# Changing a minibinder against a carboxymuconolactone decarboxylase-like protein

The target is a bacterial carboxymuconolactone decarboxylase-like domain-containing protein.

Target sequence: MLIIIDTCPLMYQELLLTYCVWERKELSQRDRSLITVASLITGGNTEQLTFHLNKAKENGISEEELKEVIIHLAFYAGWPKSMSAMMVAKKVFSEGQ

Starting binder sequence: DLDGGPPSPADRLIGRAMIQNGRDAKRYHEENGPEESALSEADVEQVERMIEAIYAARTSRGALRDVRALAEFLMREQRSFLD

Computed backbone of the complex, before any changes:
Amino acid sequence: MLIIIDTCPLMYQELLLTYCVWERKELSQRDRSLITVASLITGGNTEQLTFHLNKAKENGISEEELKEVIIHLAFYAGWPKSMSAMMVAKKVFSEGQ
Amino acid sequence: DLDGGPPSPADRLIGRAMIQNGRDAKRYHEENGPEESALSEADVEQVERMIEAIYAARTSRGALRDVRALAEFLMREQRSFLD
Repeated sequence: MLIIIDTCPLMYQELLLTYCVWERKELSQRDRSLITVASLITGGNTEQLTFHLNKAKENGISEEELKEVIIHLAFYAGWPKSMSAMMVAKKVFSEGQ
Repeated sequence: DLDGGPPSPADRLIGRAMIQNGRDAKRYHEENGPEESALSEADVEQVERMIEAIYAARTSRGALRDVRALAEFLMREQRSFLD
């Protein structure tokens, strides 16, 4: 029963530390989500991207805005990184209810 | 008048960057096929034509218009793929 969570202990710990950072006032939670998504797309970290696309929606960023982020980054992070993000986003937005 | 003069060094830099974006999109389509690409085969042919237009531009206004056309085409196809 417990085993599924045990496969991701470093990610769970990383998310807890991220929440401490996310409560700082210097940037809004919305702005923090935008830069986090941009960083994950640019770095090709599709594993964490799923979580952060959903978190961005919780922080008030629309799906239309997130699609635009991905389109924008094709011209800065490159087409391959943008396409990898597009594939993740299609799954997330088709399931995101 | 600068828009009607020859492309500036800045126009050429922007043009080269946009050409590279088009080439990367074409290469991605060739490596991954249409199912995992935002571009159809016809779209790739259109990208090639737009790249040629950027190369061939004789004025600053023409170069920037052609760059804009390719960027808008790519963005439109990306949006359609996501929708």

All structures and binding outcomes here are computed predictions, not measurements.

## P9A/E36L/M75Q

In the starting binder, our first baseline, Met75 in helix 3 rests against target Ile71 and Phe75. The binder's loop residue Glu36 grazes target Met83 and Met87, and its Pro9 in helix 1 makes no lasting contact.

A quick computational pass suggests this mutant hurts binding badly. It has no reliable bound pose. Glutamine may offer too little hydrocarbon to target Ile71, but any of the changes could be responsible.

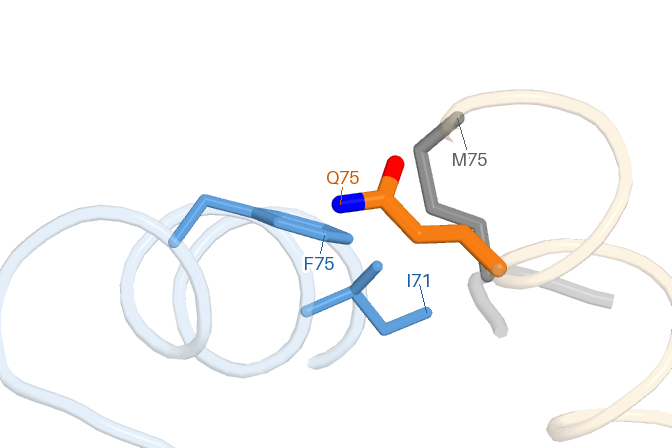
M75Q overlaid on the baseline pose near target Ile71 and Phe75, with the old side chain gray, the new one orange and target residues blue. Throughout, dashed lines are the polar contacts of just the one model drawn; a bond that most other predictions lack is treated as absent in the text.

## R79D/L82I/D83Y

Near the binder's C-terminus, Arg79 forms salt bridges with target Glu64 and Glu68 and touches target Ile71. Binder Leu82 lies against target Lys67, Ile71 and Met86, while binder Asp83 pairs with that lysine.

With these changes in place, the binder is predicted to fall far below the baseline. No trustworthy complex emerges. Charge is a plausible cause: binder Asp79 would face acidic residues, and tyrosine cannot replace the salt bridge at 83.

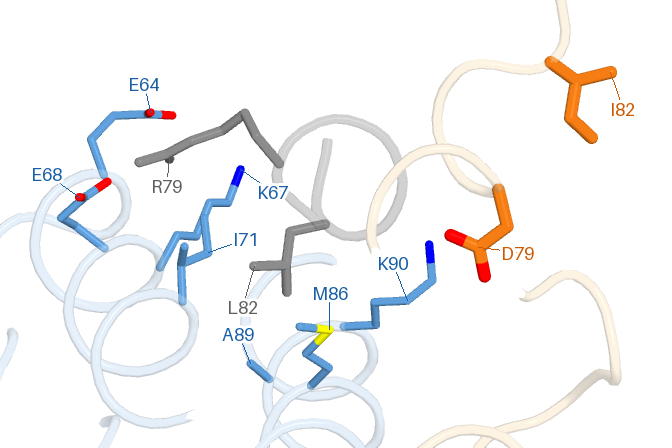
L82I and R79D overlaid on the baseline pose, near target Glu64, Lys67, Glu68 and Ile71.

## A38L/L74W

Binder Ala38, in a loop, touches target Met83. Binder Leu74, in helix 3, sits against target Phe75 and Trp79.

The prediction for this pair is that it hurts binding. Binder Leu38 adds target Met86, and binder Trp74 adds target Ala74 and Met83. Other contacts shift, though: binder Tyr28 loses target Trp79, and binder Phe81 loses target Met83. The added bulk probably displaces its neighbors.

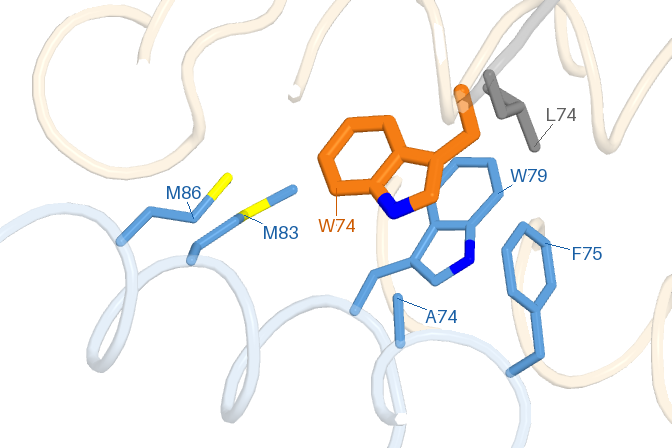
L74W among target Ala74, Phe75, Trp79 and Met83.

## A25K/L82P/D83E

Binder Ala25, in helix 1, meets target Trp79. Binder Leu82 covers target Lys67, Ile71 and Met86, next to the salt bridge made by binder Asp83.

Evaluated for binding, this mutant gets a strongly unfavorable computed call. Its placement on the target is uncertain. Proline may disrupt the end of helix 3, and lysine may not fit where a methyl group met the tryptophan ring.

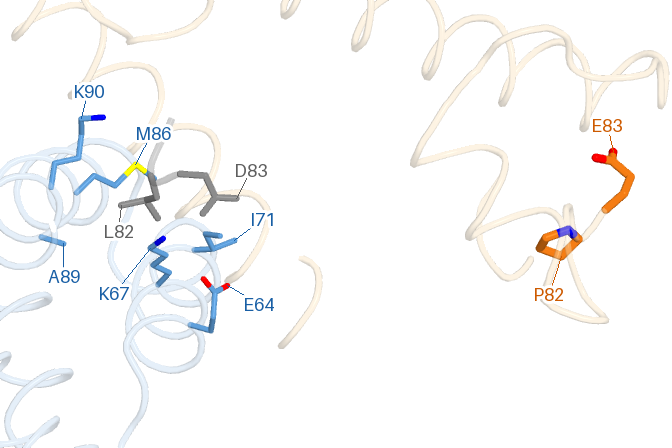
L82P and D83E overlaid on the baseline pose, near target Lys67, Ile71 and Met86.

## A38Y/L74F/D83N

Binder Ala38 contacts target Met83, binder Leu74 contacts target Phe75 and Trp79, and binder Asp83 pairs with target Lys67.

Introducing these changes sharply lowers predicted affinity. No dependable pose results. The new rings may crowd the interface, as A38L/L74W seems to, while asparagine removes the charge needed for the salt bridge.

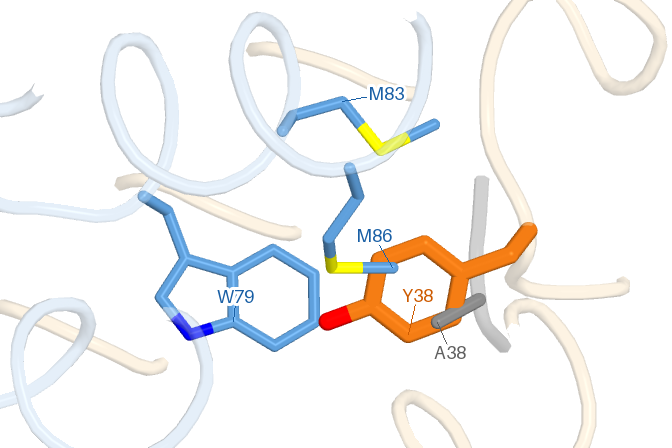
A38Y with target Trp79, Met83 and Met86.

## N21M/Q78N/F81Y/L82F

Binder Asn21, in helix 1, touches target Phe75. In helix 3, binder Gln78 lies against target Ile71, Trp79 and Met86 and hydrogen-bonds to target Ser82. Binder Phe81 covers target Met83, Met86, Met87 and Lys90, and binder Leu82 meets target Lys67, Ile71 and Met86.

At a first look, the modelled effect is to hurt binding. The bound arrangement is too uncertain to show why. Asparagine may be too short at 78, or the larger residues at 81 and 82 may fit poorly.

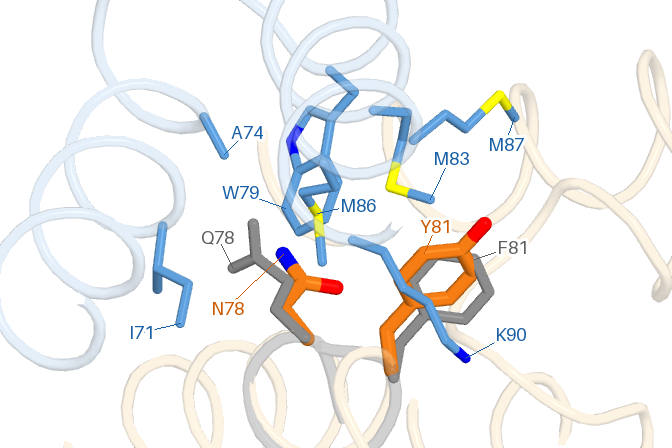
Q78N and F81Y with target Ile71, Trp79, Met83, Met86, Met87 and Lys90.

## N21R/Q78L

Binder Asn21 again starts against target Phe75, and binder Gln78 among target Ile71, Trp79 and Met86, hydrogen-bonded to target Ser82.

With this pair in place, the binder is predicted to outperform the baseline, and both changes carry forward. Binder Leu78 keeps those nonpolar neighbors but gives up the hydrogen bond. Binder Arg21 still touches target Phe75, and binder Asp24 now reaches target Trp79. Leucine plausibly suits the greasy surroundings, and arginine offers more surface to an aromatic ring, but their contributions cannot be separated.

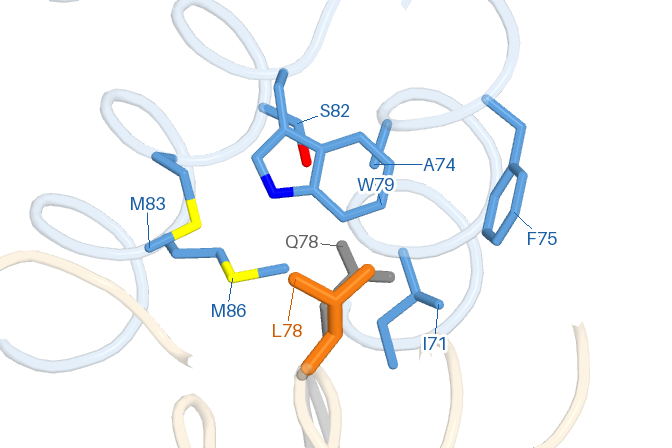
Q78L among target Ile71, Trp79, Ser82 and Met86.

## A17R/D24E/M75R/E77R

Binder Asp24, in helix 1, touches target Trp79, and binder Met75 touches target Ile71 and Phe75. The binder's Ala17 (helix 1) and Glu77 (helix 3) have no consistent partner on the target.

The computed verdict is that this set helps binding, so it becomes the baseline. Binder Glu24 hydrogen-bonds to the backbone of target Trp79, and binder Arg21 now does so at target Phe75 and Tyr76. Binder Arg75 keeps only target Ile71, binder Arg17 brushes target Tyr76, and binder Arg77 stays unengaged. Elsewhere, binder Ala38 picks up target Met83, and binder Arg79 loses its bridge to target Glu68.

The backbone hydrogen bonds are a likely source of the gain, with glutamate's extra methylene supplying reach, though no change is tested alone.

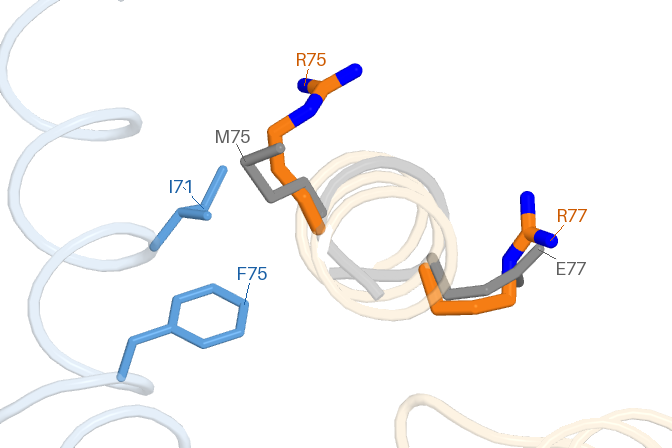
M75R and E77R with target Ile71 and Phe75.

## E24K/Y28G/L74I/L78A

All these binder positions meet target Trp79: Glu24 bonds to its backbone, while Tyr28, Leu74 and Leu78 press against it. Binder Tyr28, in helix 1, also covers target Pro80 and Met83.

The call on predicted binding is heavily unfavorable. The mutant finds no convincing pose. Losing a ring, most of a leucine and a hydrogen-bond acceptor probably dismantles the cradle around target Trp79.

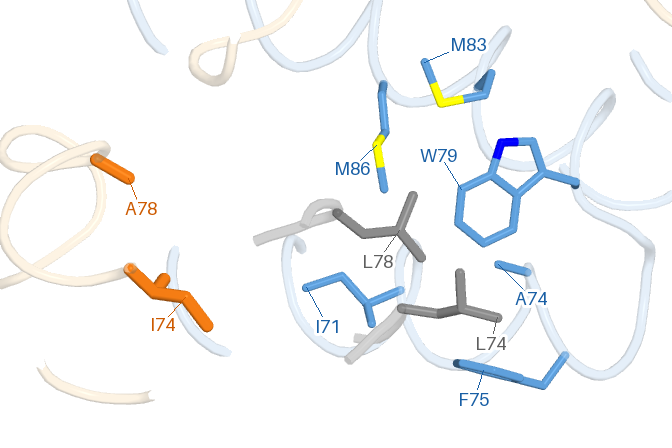
L78A and L74I overlaid on the baseline pose, near target Ile71, Phe75, Trp79 and Met86.

## A25I/Y28V/F81V/D83E

Binder Ala25 and Tyr28 adjoin target Trp79. Binder Phe81 spans target Met83, Met86, Met87 and Lys90, and binder Asp83 pairs with target Lys67.

Introducing this set greatly lowers expected affinity. The complex cannot be modelled with confidence. Valine likely covers too little of the surface the rings occupied, and beta-branched residues are also less comfortable in helices.

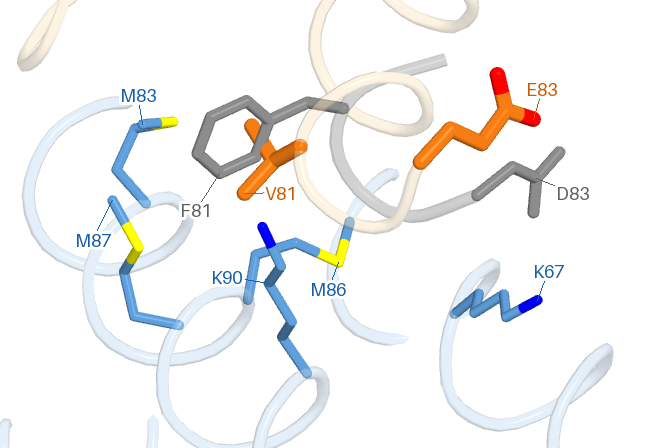
F81V and D83E with target Lys67, Met83, Met86, Met87 and Lys90.

## M18I/A38P/A71V/L78Q

Binder Met18 (helix 1) rests on target Phe75, which binder Ala71 (helix 3) only skims. Binder Ala38 touches target Met83, and binder Leu78 touches target Ile71, Trp79 and Met86.

On a quick pass, the prediction looks binding-neutral, and the baseline stays. Binder Val71 engages target Phe75 as binder Ile18 eases off it. Binder Pro38 adds target Trp79, and binder Gln78 keeps leucine's neighbors. Either gains and losses cancel, or leucine matters less at 78 than its surroundings suggest.

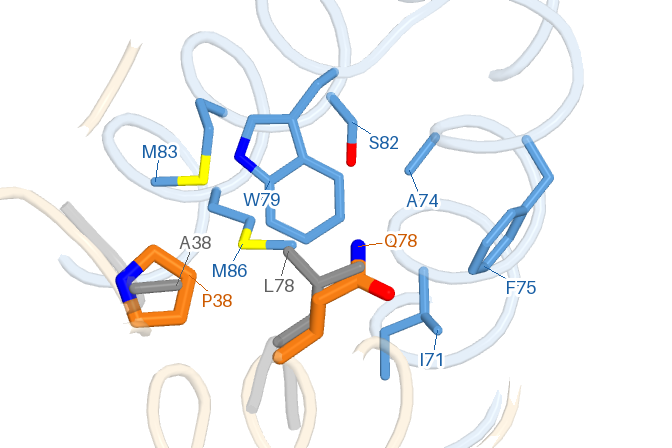
L78Q and A38P with target Ile71, Trp79, Met83 and Met86.

## Y28L/L74V/D83Y

Binder Tyr28 covers target Trp79, Pro80 and Met83. Binder Leu74 meets target Phe75 and Trp79, and binder Asp83 bridges to target Lys67.

With these changes, the binder is expected to trail the baseline by a wide margin. No credible docking emerges. The smaller side chains probably loosen the packing around target Trp79, while the tail loses its charge pair.

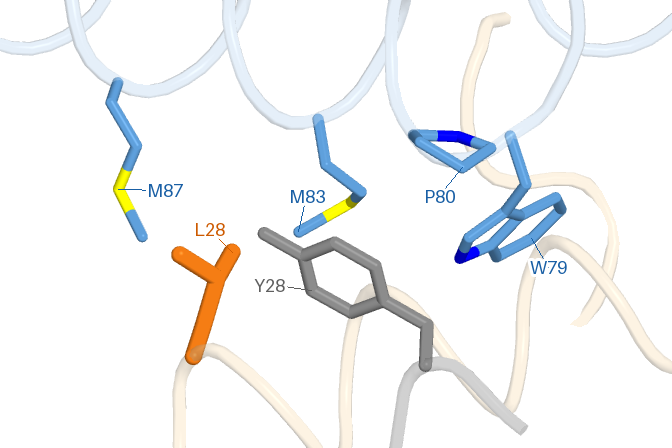
Y28L overlaid on the baseline pose, near target Trp79, Pro80, Met83 and Met87.

## D11V/M18I/Y28W

Along binder helix 1, Asp11 makes no lasting contact, Met18 touches target Phe75, and the binder's Tyr28 covers target Trp79, Pro80 and Met83.

The modelled verdict is that this mutant helps binding, and it becomes the baseline. Binder Trp28 keeps tyrosine's partners and extends to target Met87. Binder Ile18 holds target Phe75, and binder Val11 remains unengaged. Binder Arg21 trades its backbone bond at target Tyr76 for one at target Ala74 and touches target Gly78, while binder Glu24 settles against target Trp79.

The larger ring is the most tempting explanation, since M18I and similar gains at 21 and 24 also appear in the neutral mutant. Still, Y28W is not isolated.

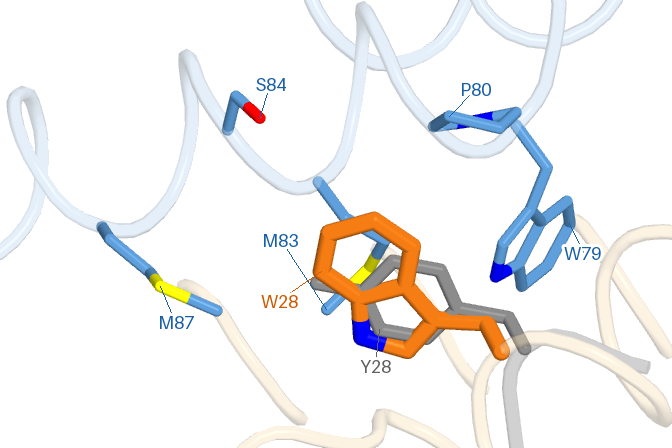
Y28W with target Trp79, Pro80, Met83 and Met87.

## L74D/R79M

Binder Leu74 sits against target Phe75 and Trp79. Binder Arg79 bridges to target Glu64 and touches target Ile71, close to the like charge of target Lys67.

Assessed for binding, this pair gets a very unfavorable prediction. Its pose is unresolved. Burying aspartate against aromatic rings is probably costly, and methionine gives up the salt bridge even if it relieves some repulsion.

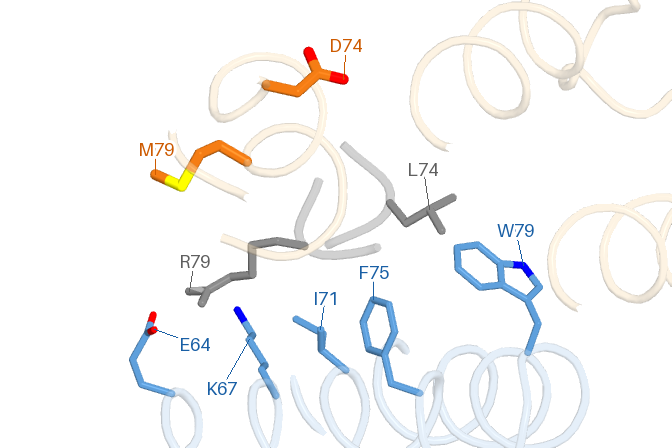
R79M and L74D overlaid on the baseline pose, near target Glu64, Lys67, Phe75 and Trp79.

## W28V/L78I/L82F

Binder Trp28 spans target Trp79, Pro80, Met83 and Met87. Binder Leu78 and Leu82 share target Ile71 and Met86, and touch target Trp79 and Lys67 respectively.

Introducing these changes lowers computed affinity steeply. Binder Val28 no longer reaches the methionines, though binder Ile78 keeps its partners. Binder Phe82 leaves target Ile71 for target Ala89, Lys90 and Phe93. Binder Asp83 loses its salt bridge, and binder Glu24 its packing against target Trp79. Reduced coverage at 28 and a shifted tail likely outweigh the new contacts.

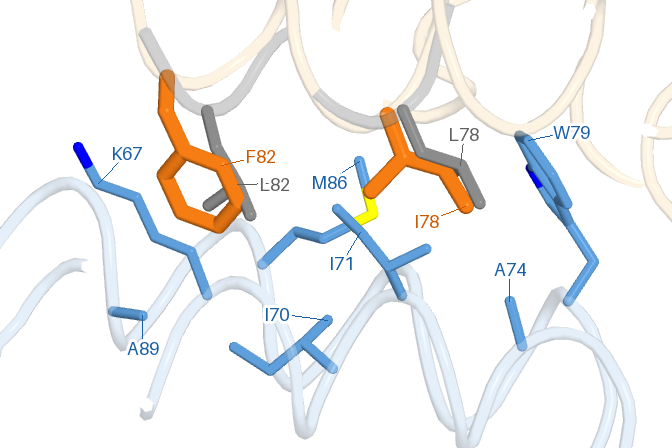
L82F and L78I with target Lys67, Ile71, Trp79, Met86 and Ala89.

## E36V/L78W/L82E

Binder Glu36 touches target Met87. Binder Leu78 sits among target Ile71, Trp79 and Met86, and binder Leu82 against target Lys67, Ile71 and Met86.

A quick read of the prediction says this mutant hurts binding severely. Binder Val36 keeps its contact, and binder Trp78 adds target Ile70, Ala74, Ser82 and Met83. However, binder Glu82 loses target Ile71, and binder Asp83 loses its bridge to target Lys67. Tryptophan may overfill the site, and glutamate is probably a poor substitute on a largely nonpolar surface.

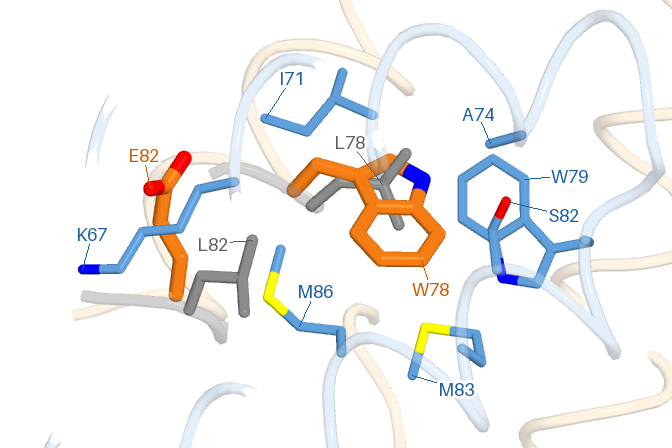
L78W and L82E with target Lys67, Ile71, Trp79 and Met86.

## R21H/W28Y/L78M

Binder Arg21 hydrogen-bonds to the backbone of target Ala74 and Phe75 and touches target Gly78. Binder Trp28 stretches from target Trp79 to Met87, and binder Leu78 meets target Ile71, Trp79 and Met86.

With this set in place, the binder is predicted to underperform the baseline by far. Binder His21 retains only target Phe75, binder Tyr28 loses target Met87, and binder Glu24 loses its packing against target Trp79. Binder Met78 adds target Ala74 and Phe75. Since tyrosine serves at 28 in earlier baselines, histidine's shorter reach or methionine's fit probably contributes to so large a drop.

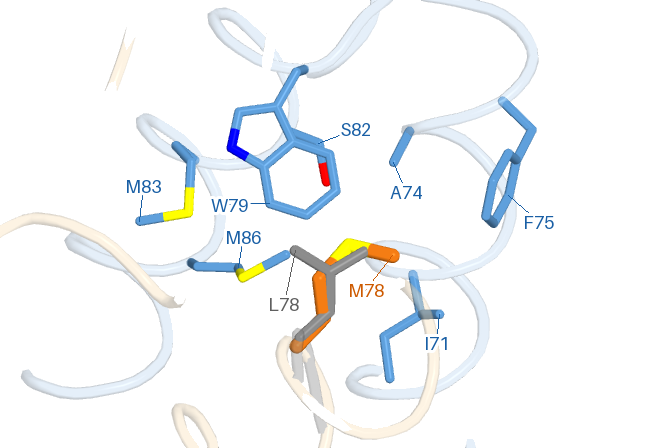
L78M among target Ile71, Ala74, Phe75, Trp79 and Met86.

## D11V/A17R/M18I/N21R/D24E/Y28W/M75R/E77R/Q78L

The best design overall combines N21R/Q78L, A17R/D24E/M75R/E77R and D11V/M18I/Y28W. It is predicted to bind far better than the start, with a confidently modelled interface.

Final binder sequence: DLDGGPPSPAVRLIGRRIIQRGREAKRWHEENGPEESALSEADVEQVERMIEAIYAARTSRGALRDVRALAEFLRRRLRSFLD

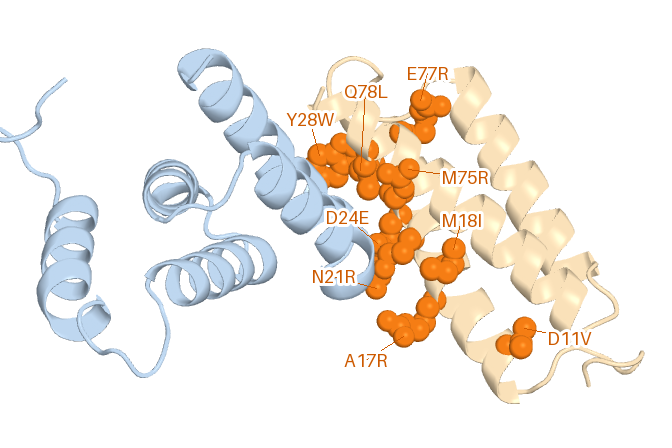
The whole final complex, with the target pale blue, the binder pale orange and side chains that differ from the start as orange spheres.

## What this target wants from a binder

The predictions favor close nonpolar coverage of target Ile71, Phe75, Trp79, Pro80, Met83, Met86 and Met87. Because every mutant combines changes, preferences at single positions are inferences.

On binder helix 1, they favor a large aromatic at 28, with tryptophan in the best design, a small alanine at 25, and methionine or isoleucine at 18. Long polar side chains, arginine at 21 and glutamate at 24, reach the target's backbone around its Phe75 and Trp79.

On binder helix 3, they favor leucine at 74 and 82 and phenylalanine at 81. Leucine suits 78, although glutamine appears tolerable, and position 75 accepts methionine or arginine. At the edge, binder Arg79 and Asp83 complement target Glu64 and Lys67.

The predictions disfavor losing the ring at binder position 28 or 81, placing acids at 74 or 82, putting proline at 82, and removing the terminal salt bridges. They also disfavor extra bulk at 74, 78 and 82, where larger rings can touch more of the target and still belong to mutants with weaker predicted binding.